Engineer: The target is an FHA domain-containing protein from Verrucomicrobiota, possibly just one domain of it.

Its sequence is: MAETSSHRRSEATVPTLIVAARRERDVRPHRLQQIEGAGAPRLIPLDREEFVMGRDEAANIRINSARASRRHALIRRHEEGFELLDNESRNGVLLNGLKVYSAVLRDGDVVQVADGVFVYHES

The starting design, a 66-residue minibinder, is: MDADEARWRARLEEFARRSGEYLRIFGERLIEEYEAAKSGEDAEEMRAAIDRFIERTRELLEAQAQ

Predicted starting complex, target first:
């Protein structure tokens, strides 16, 4: 069953970042651009086969938030791009504001894990 | 305000209202970003990016409904 979704961000926003990402696509391989949450702003190259997103210090993409599970979500290589998976998290994973258990990512997709918000870019 | 822009903006606002609480953040932010950019060089590109985001989000919602 599909779920519908919720609210509100700060400084740099999704549309501006989507436009900016389009202008930069010839520059970089696949990457996540963190626009919200502890550690933002940052650019995270997706240069491995799999990335753990979570609160654990050993996570590849650390989400420093009490709302995040230790190993909250996975981003892993899928064909020519990446897919996002909820790793049995307590609070779920949002893609474009929708709760998902798994999805193949597309350029401009917005991933939210707890307080962390990330824009997925392809090159 | 151009009538085409007003219609487009009304559609975006409707999307935000109907998408539920999870998507309301993105809808409200999309409106704010467009308003900030609409008199600049990037206005058409911003609208296109927002339209792609909306279309993608509807695709995800439809996929979840099956």
């Amino acid at each position: 069953m599909a779920e519908t979704s919720s609210h509100r961000r700060s400084e740099a926003t999704v549309p501006t970042l989507i436009v900016a990402a389009r202008r930069e696509r010839d520059v970089r391989p696949h990457r996540l651009q963190q626009i919200e949450g502890a550690g933002a702003p940052r650019l995270i190259p997706l240069d491995r086969e799999e990335f753990v997103m979570g609160r654990d210090e050993a996570a590849n993409i650390r989400i420093n938030s009490a709302r995040a599970s230790r190993r909250h979500a996975l981003i892993r290589r899928h064909e020519e791009g990446f897919e996002l998976l909820d790793n049995e998290s307590r609070n779920g994973v949002l893609l474009n504001g929708l709760k998902v258990y798994s999805a193949v990512l597309r350029d401009g997709d917005v991933v939210q894990v707890a307080d962390g918000v990330f824009v997925y870019h392809e090159s | 305000m151009d009538a085409d822009e007003a219609r487009w903006r009304a559609r975006l606002e409707e999307f935000a209202r109907r998408s539920g609480e999870y998507l309301r953040i993105f809808g409200e932010r999309l409106i704010e970003e467009y308003e900030a950019a609409k008199s600049g060089e990037d206005a058409e590109e911003m609208r296109a990016a927002i339209d792609r985001f909306i279309e993608r989000t509807r695709e995800l919602l439809e996929a979840q409904a099956q």

How does it sit?

Analyst: Every structure and outcome here is computed, not measured. The binder engages through helices 2 and 3. Its Y22, F53, T57, L60 and L61 gather around the target's L94 to L98 loop, and its R56 pairs with target D109. Further along, binder D42 and E45 form salt bridges with R23 and R22 on a target helix.

Engineer: What does T57->N do in helix 3?

Analyst: The mutant is inferior by the score. Threonine packs against target N96 and hydrogen-bonds to it, whereas asparagine leaves the binder without a reliable pose. Asparagine can hydrogen-bond too, so threonine's branched shape may matter.

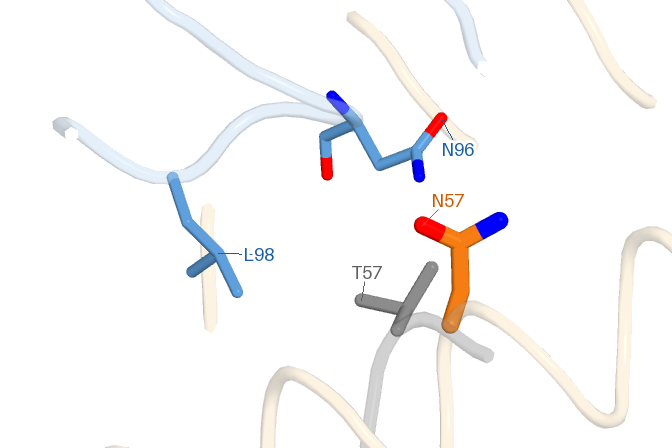
T57->N near target N96 and L98, with the old side chain gray, the new one orange and target residues blue. Only one of the repeated predictions is pictured each time, with dashes for its possible hydrogen bonds; the text counts only contacts that most of the models share.

Engineer: And L60->A, a turn further along?

Analyst: By the score, it is inferior to the start. Leucine rests on target L95 and N96, and the mutant cannot be placed with confidence. Alanine is probably too short to cover that stretch of loop.

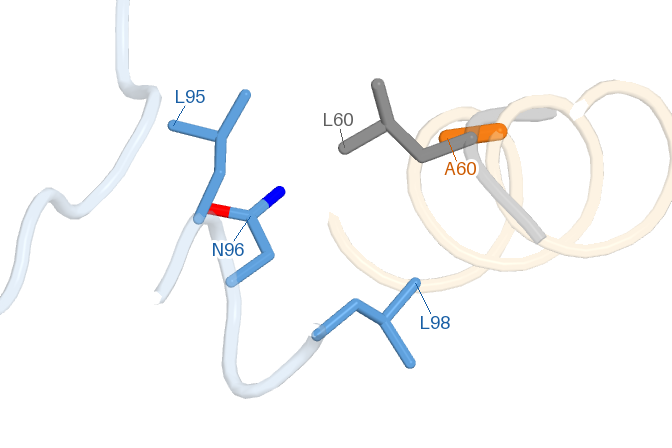
L60->A with target L95, N96 and L98.

Engineer: What about L23->V in helix 2?

Analyst: This one is superior by the score and becomes the current lead. Leucine only grazes target N96 and G97, while valine settles against G97 and the pose shifts. A shorter hydrophobic side chain may let the helix sit more snugly against the loop.

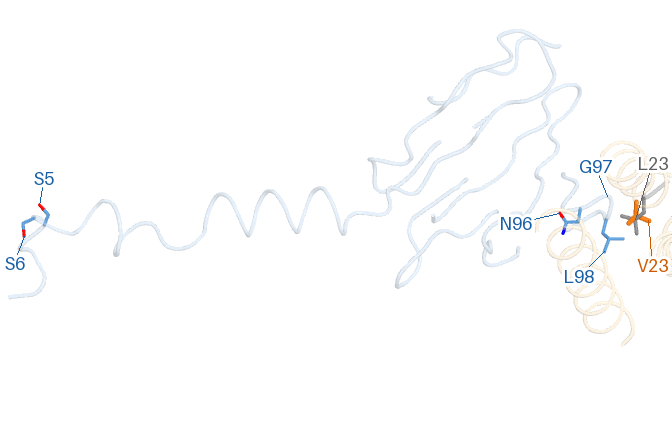
L23->V with target N96, G97 and L98.

Engineer: How does E33->L fare, later in that helix?

Analyst: It comes out inferior by the score, so E33 stays. The glutamate has no stable target contact in the current lead, yet leucine makes the pose uncertain. The contacts don't explain this.

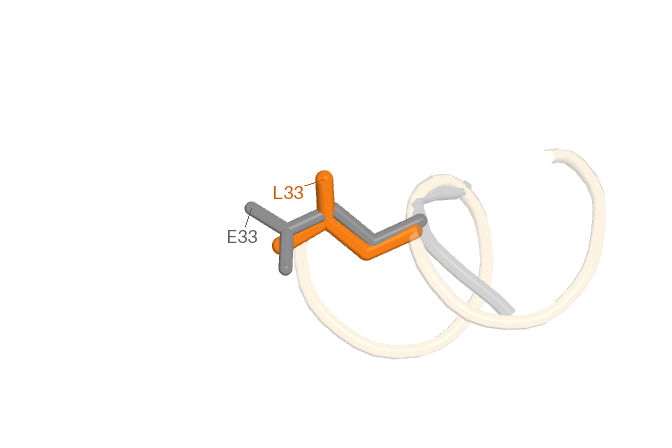
E33->L, with no target residue close enough to draw.

Engineer: What happens with S19->G/F26->Q, in helices 1 and 2?

Analyst: The pair is superior by the score, and both substitutions carry forward. Serine brushes target L98, and glycine brushes G97 as well. Glutamine lies against target V110, as phenylalanine did, and binder T57 regains its hydrogen bond to N96. Less bulk may ease the fit, but neither substitution can be credited alone.

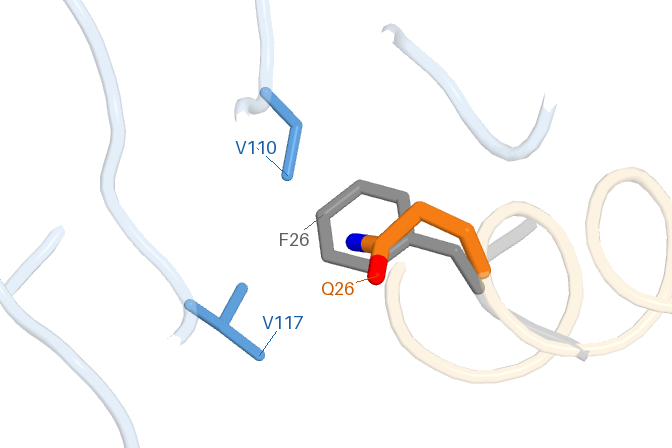
F26->Q with target V110 and V117.

Engineer: And E32->A in helix 2?

Analyst: It is about level by the score, and the current lead stands. Neither side chain keeps a contact with the target, which fits a position outside the interface.

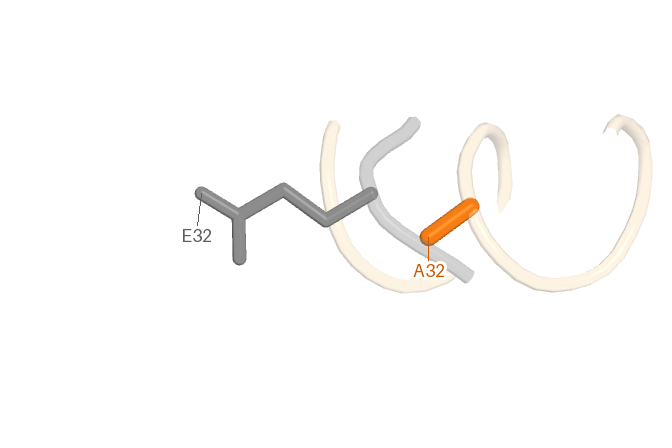
E32->A, with no target residue within drawing range.

Engineer: What does R56->F do in helix 3?

Analyst: That mutant is far inferior by the score. Arginine forms a salt bridge with target D109, hydrogen-bonds to the V104 backbone and lies against R106 despite their like charges. Phenylalanine can supply neither polar interaction, which may be why no dependable pose emerges.

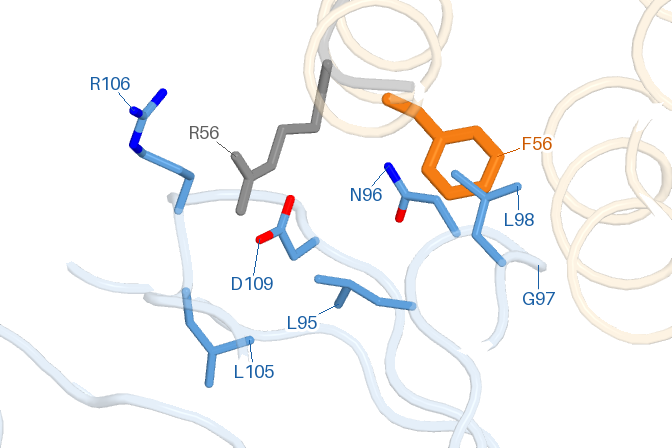
R56->F with target N96, L105, R106 and D109.

Engineer: How about G27->A/E33->L, both in helix 2?

Analyst: Together they are far inferior by the score. Position 27 makes no steady contact as glycine or alanine. Leucine 33 reaches target V14, where glutamate had no lasting partner, so a new hydrophobic contact is no guarantee of improvement. The contacts leave the loss unexplained, and although E33->L also lost alone, G27->A may contribute.

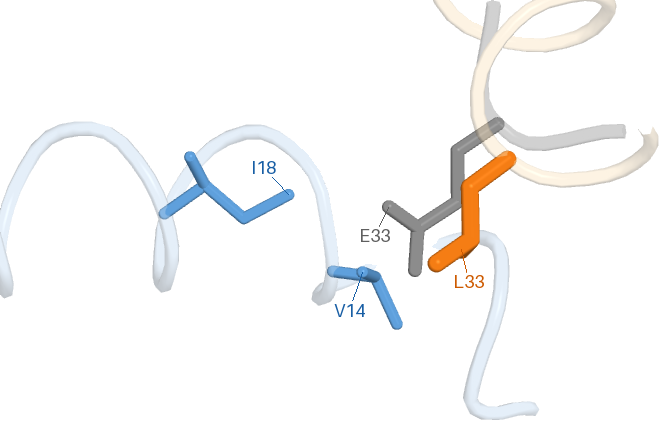
E33->L with target V14 and I18.

Engineer: And Q26->G/R56->K?

Analyst: By the score, this pair is far inferior, and the current lead is unchanged. Q26 had covered target V110 and R56 had bridged V104 and D109, but the mutant has no trustworthy pose. Glycine removes a side chain and can loosen a helix, while lysine keeps the charge without arginine's reach and spread of hydrogen-bond donors. Either or both could be responsible.

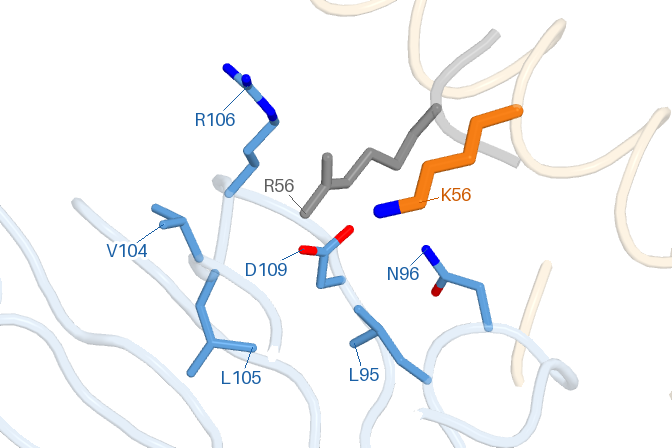
R56->K with target V104, R106 and D109.

Engineer: What comes of A49->I in helix 3?

Analyst: It is superior by the score and takes over as the current lead. Alanine makes no steady contact, but isoleucine packs against target R22, plausibly along the hydrocarbon part of that side chain. Elsewhere, binder R29 meets target I35, binder E45 meets V19, and binder D42 recovers its salt bridge with R23. Filling one gap seems to help seat the surrounding surface.

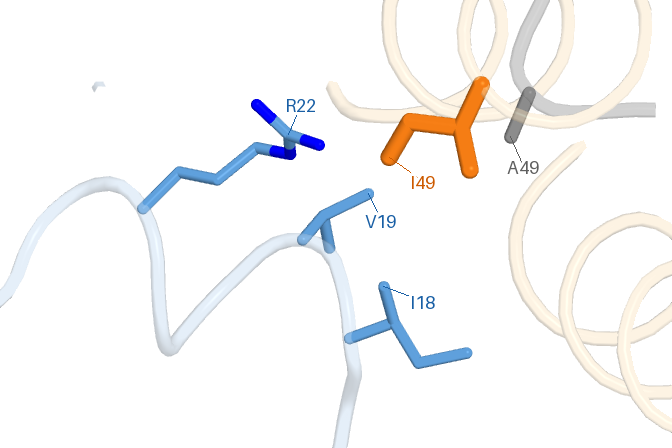
A49->I with target I18, V19 and R22.

Engineer: And A16->S, in helix 1?

Analyst: The mutant is superior by the score, so S16 joins the current lead. Neither residue touches the target consistently, and the contacts offer no reason for the gain.

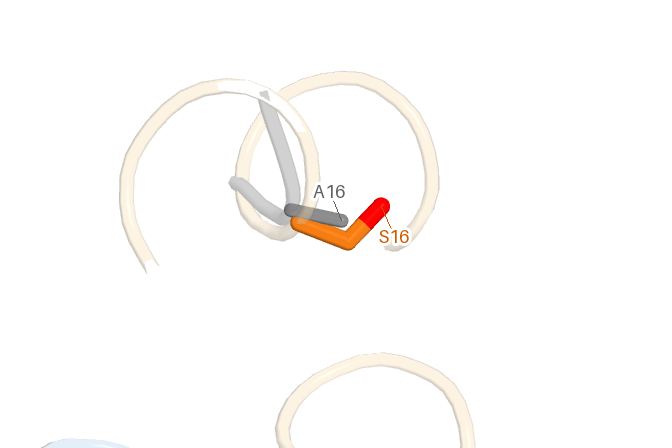
A16->S, with no target residue near enough to show.

Engineer: What about E45->F in helix 3?

Analyst: It proves far inferior by the score. Glutamate pairs with target R22 and R23, while phenylalanine merely rests on R22. Binder Q26, R29 and L30 gain packing, but binder E33 loses contacts it holds in the current lead: packing on target L17 and hydrogen bonds to the I18 and V19 backbone. The extra packing apparently cannot replace those polar links.

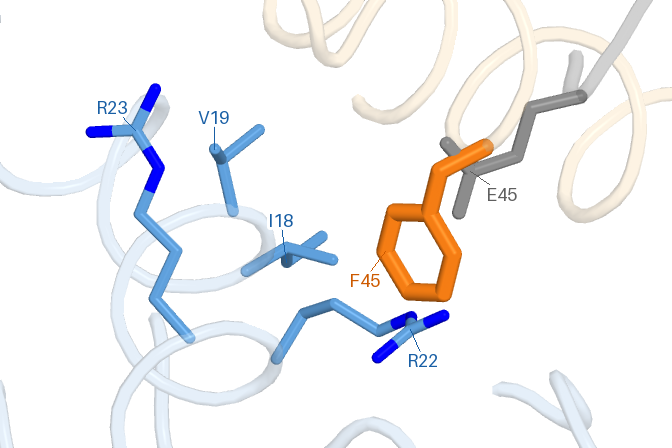
E45->F with target I18, V19, R22 and R23.

Engineer: How does V23->T fare in helix 2?

Analyst: Far inferior by the score. Valine packs on target G97 and L98, whereas threonine hydrogen-bonds to the N96 backbone, and binder E33 again loses its hold on L17, I18 and V19. The two side chains are nearly the same shape, which suggests that this spot prefers a methyl to a hydroxyl.

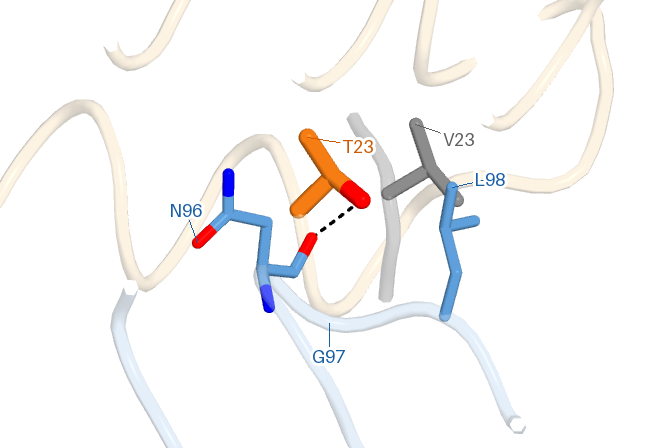
V23->T with target N96, G97 and L98.

Engineer: And V23->Y?

Analyst: Tyrosine is also far inferior by the score, and V23 stays. Valine's fit against target G97 and L98 gives way to an uncertain pose. The ring is probably too large, consistent with valine outdoing leucine here.

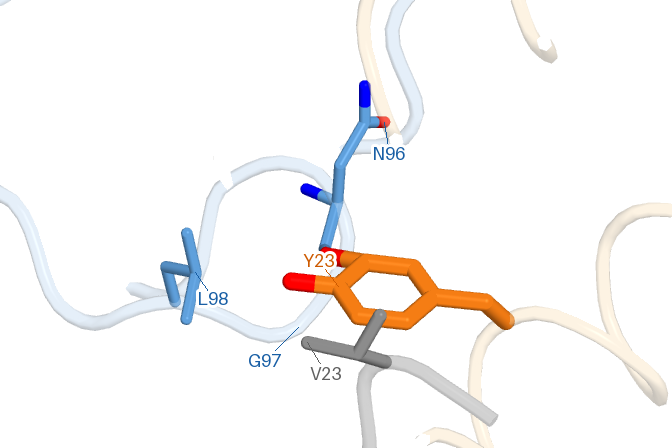
V23->Y with target N96, G97 and L98.

Engineer: What does Y22->P do next door?

Analyst: By the score it is inferior to the current lead. Tyrosine spans target L94 and G97, and proline keeps only G97. Proline also lacks a backbone NH, so it may disturb helix 2 as well as covering less surface.

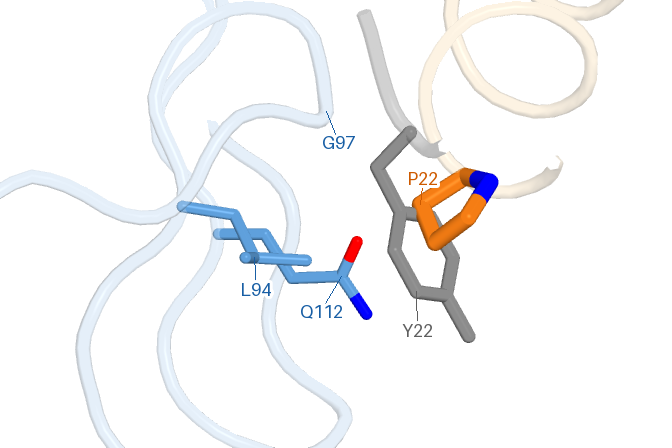
Y22->P with target L94, G97 and Q112.

Engineer: And L61->M in helix 3?

Analyst: The mutant ranks as far inferior by the score. Both side chains pack on target L98, though binder E33 loses its hydrogen bond to the V19 backbone. Flexible methionine may seat the helix differently from branched leucine, but the contacts hardly account for so large a drop.

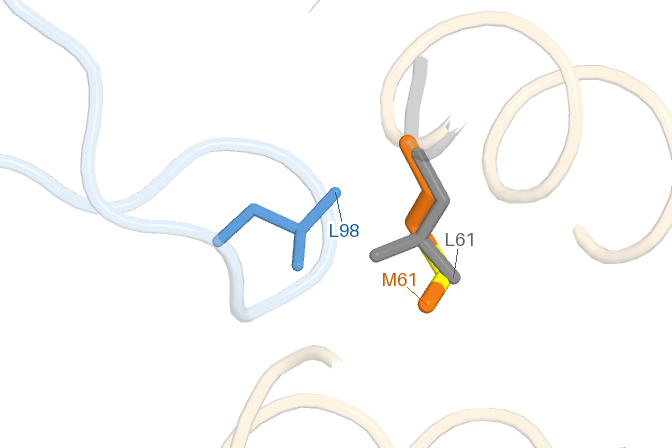
L61->M with target L98.

Engineer: Which design is best overall?

Analyst: The one carrying A16->S/S19->G/L23->V/F26->Q/A49->I. It is far superior to the start by the score, and its predicted interface is confident.

Its sequence is: MDADEARWRARLEEFSRRGGEYVRIQGERLIEEYEAAKSGEDAEEMRAIIDRFIERTRELLEAQAQ

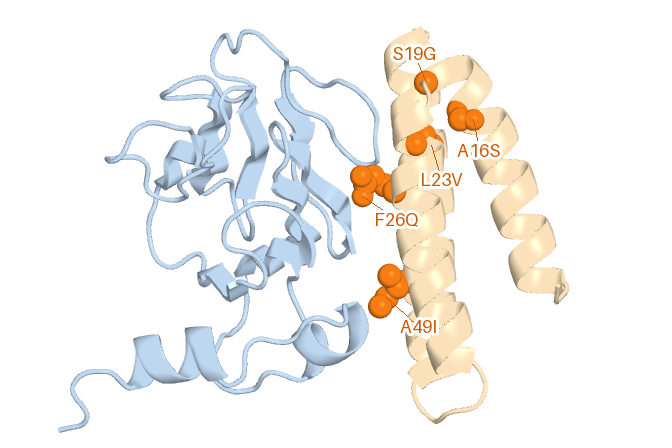
The whole final complex, with the target pale blue, the binder pale orange and side chains that differ from the start as orange spheres.

Engineer: So what does this target want from a binder?

Analyst: The predictions favor close hydrophobic cover of the target's L94 to L98 loop: tyrosine at binder position 22, small nonpolar valine at 23, and leucines at 60 and 61. Beside them, they favor threonine at 57 to hydrogen-bond with target N96, and arginine at 56 to reach target D109 and the V104 backbone. Binder Q26 and F53 cover target V110, though neither was changed alone.

At the target's I18 to R23 helix, they favor acidic side chains with hydrophobic support. Binder E45 pairs with both arginines, D42 with R23, and E33 accepts backbone hydrogen bonds from I18 and V19, while binder I49 leans on R22.

They disfavor aromatic rings in place of the charges at 45 and 56, leucine at 33, a hydroxyl or extra bulk at 23, proline at 22 and alanine at 60. Even mild-looking swaps, asparagine at 57 and methionine at 61, are predicted to cost binding.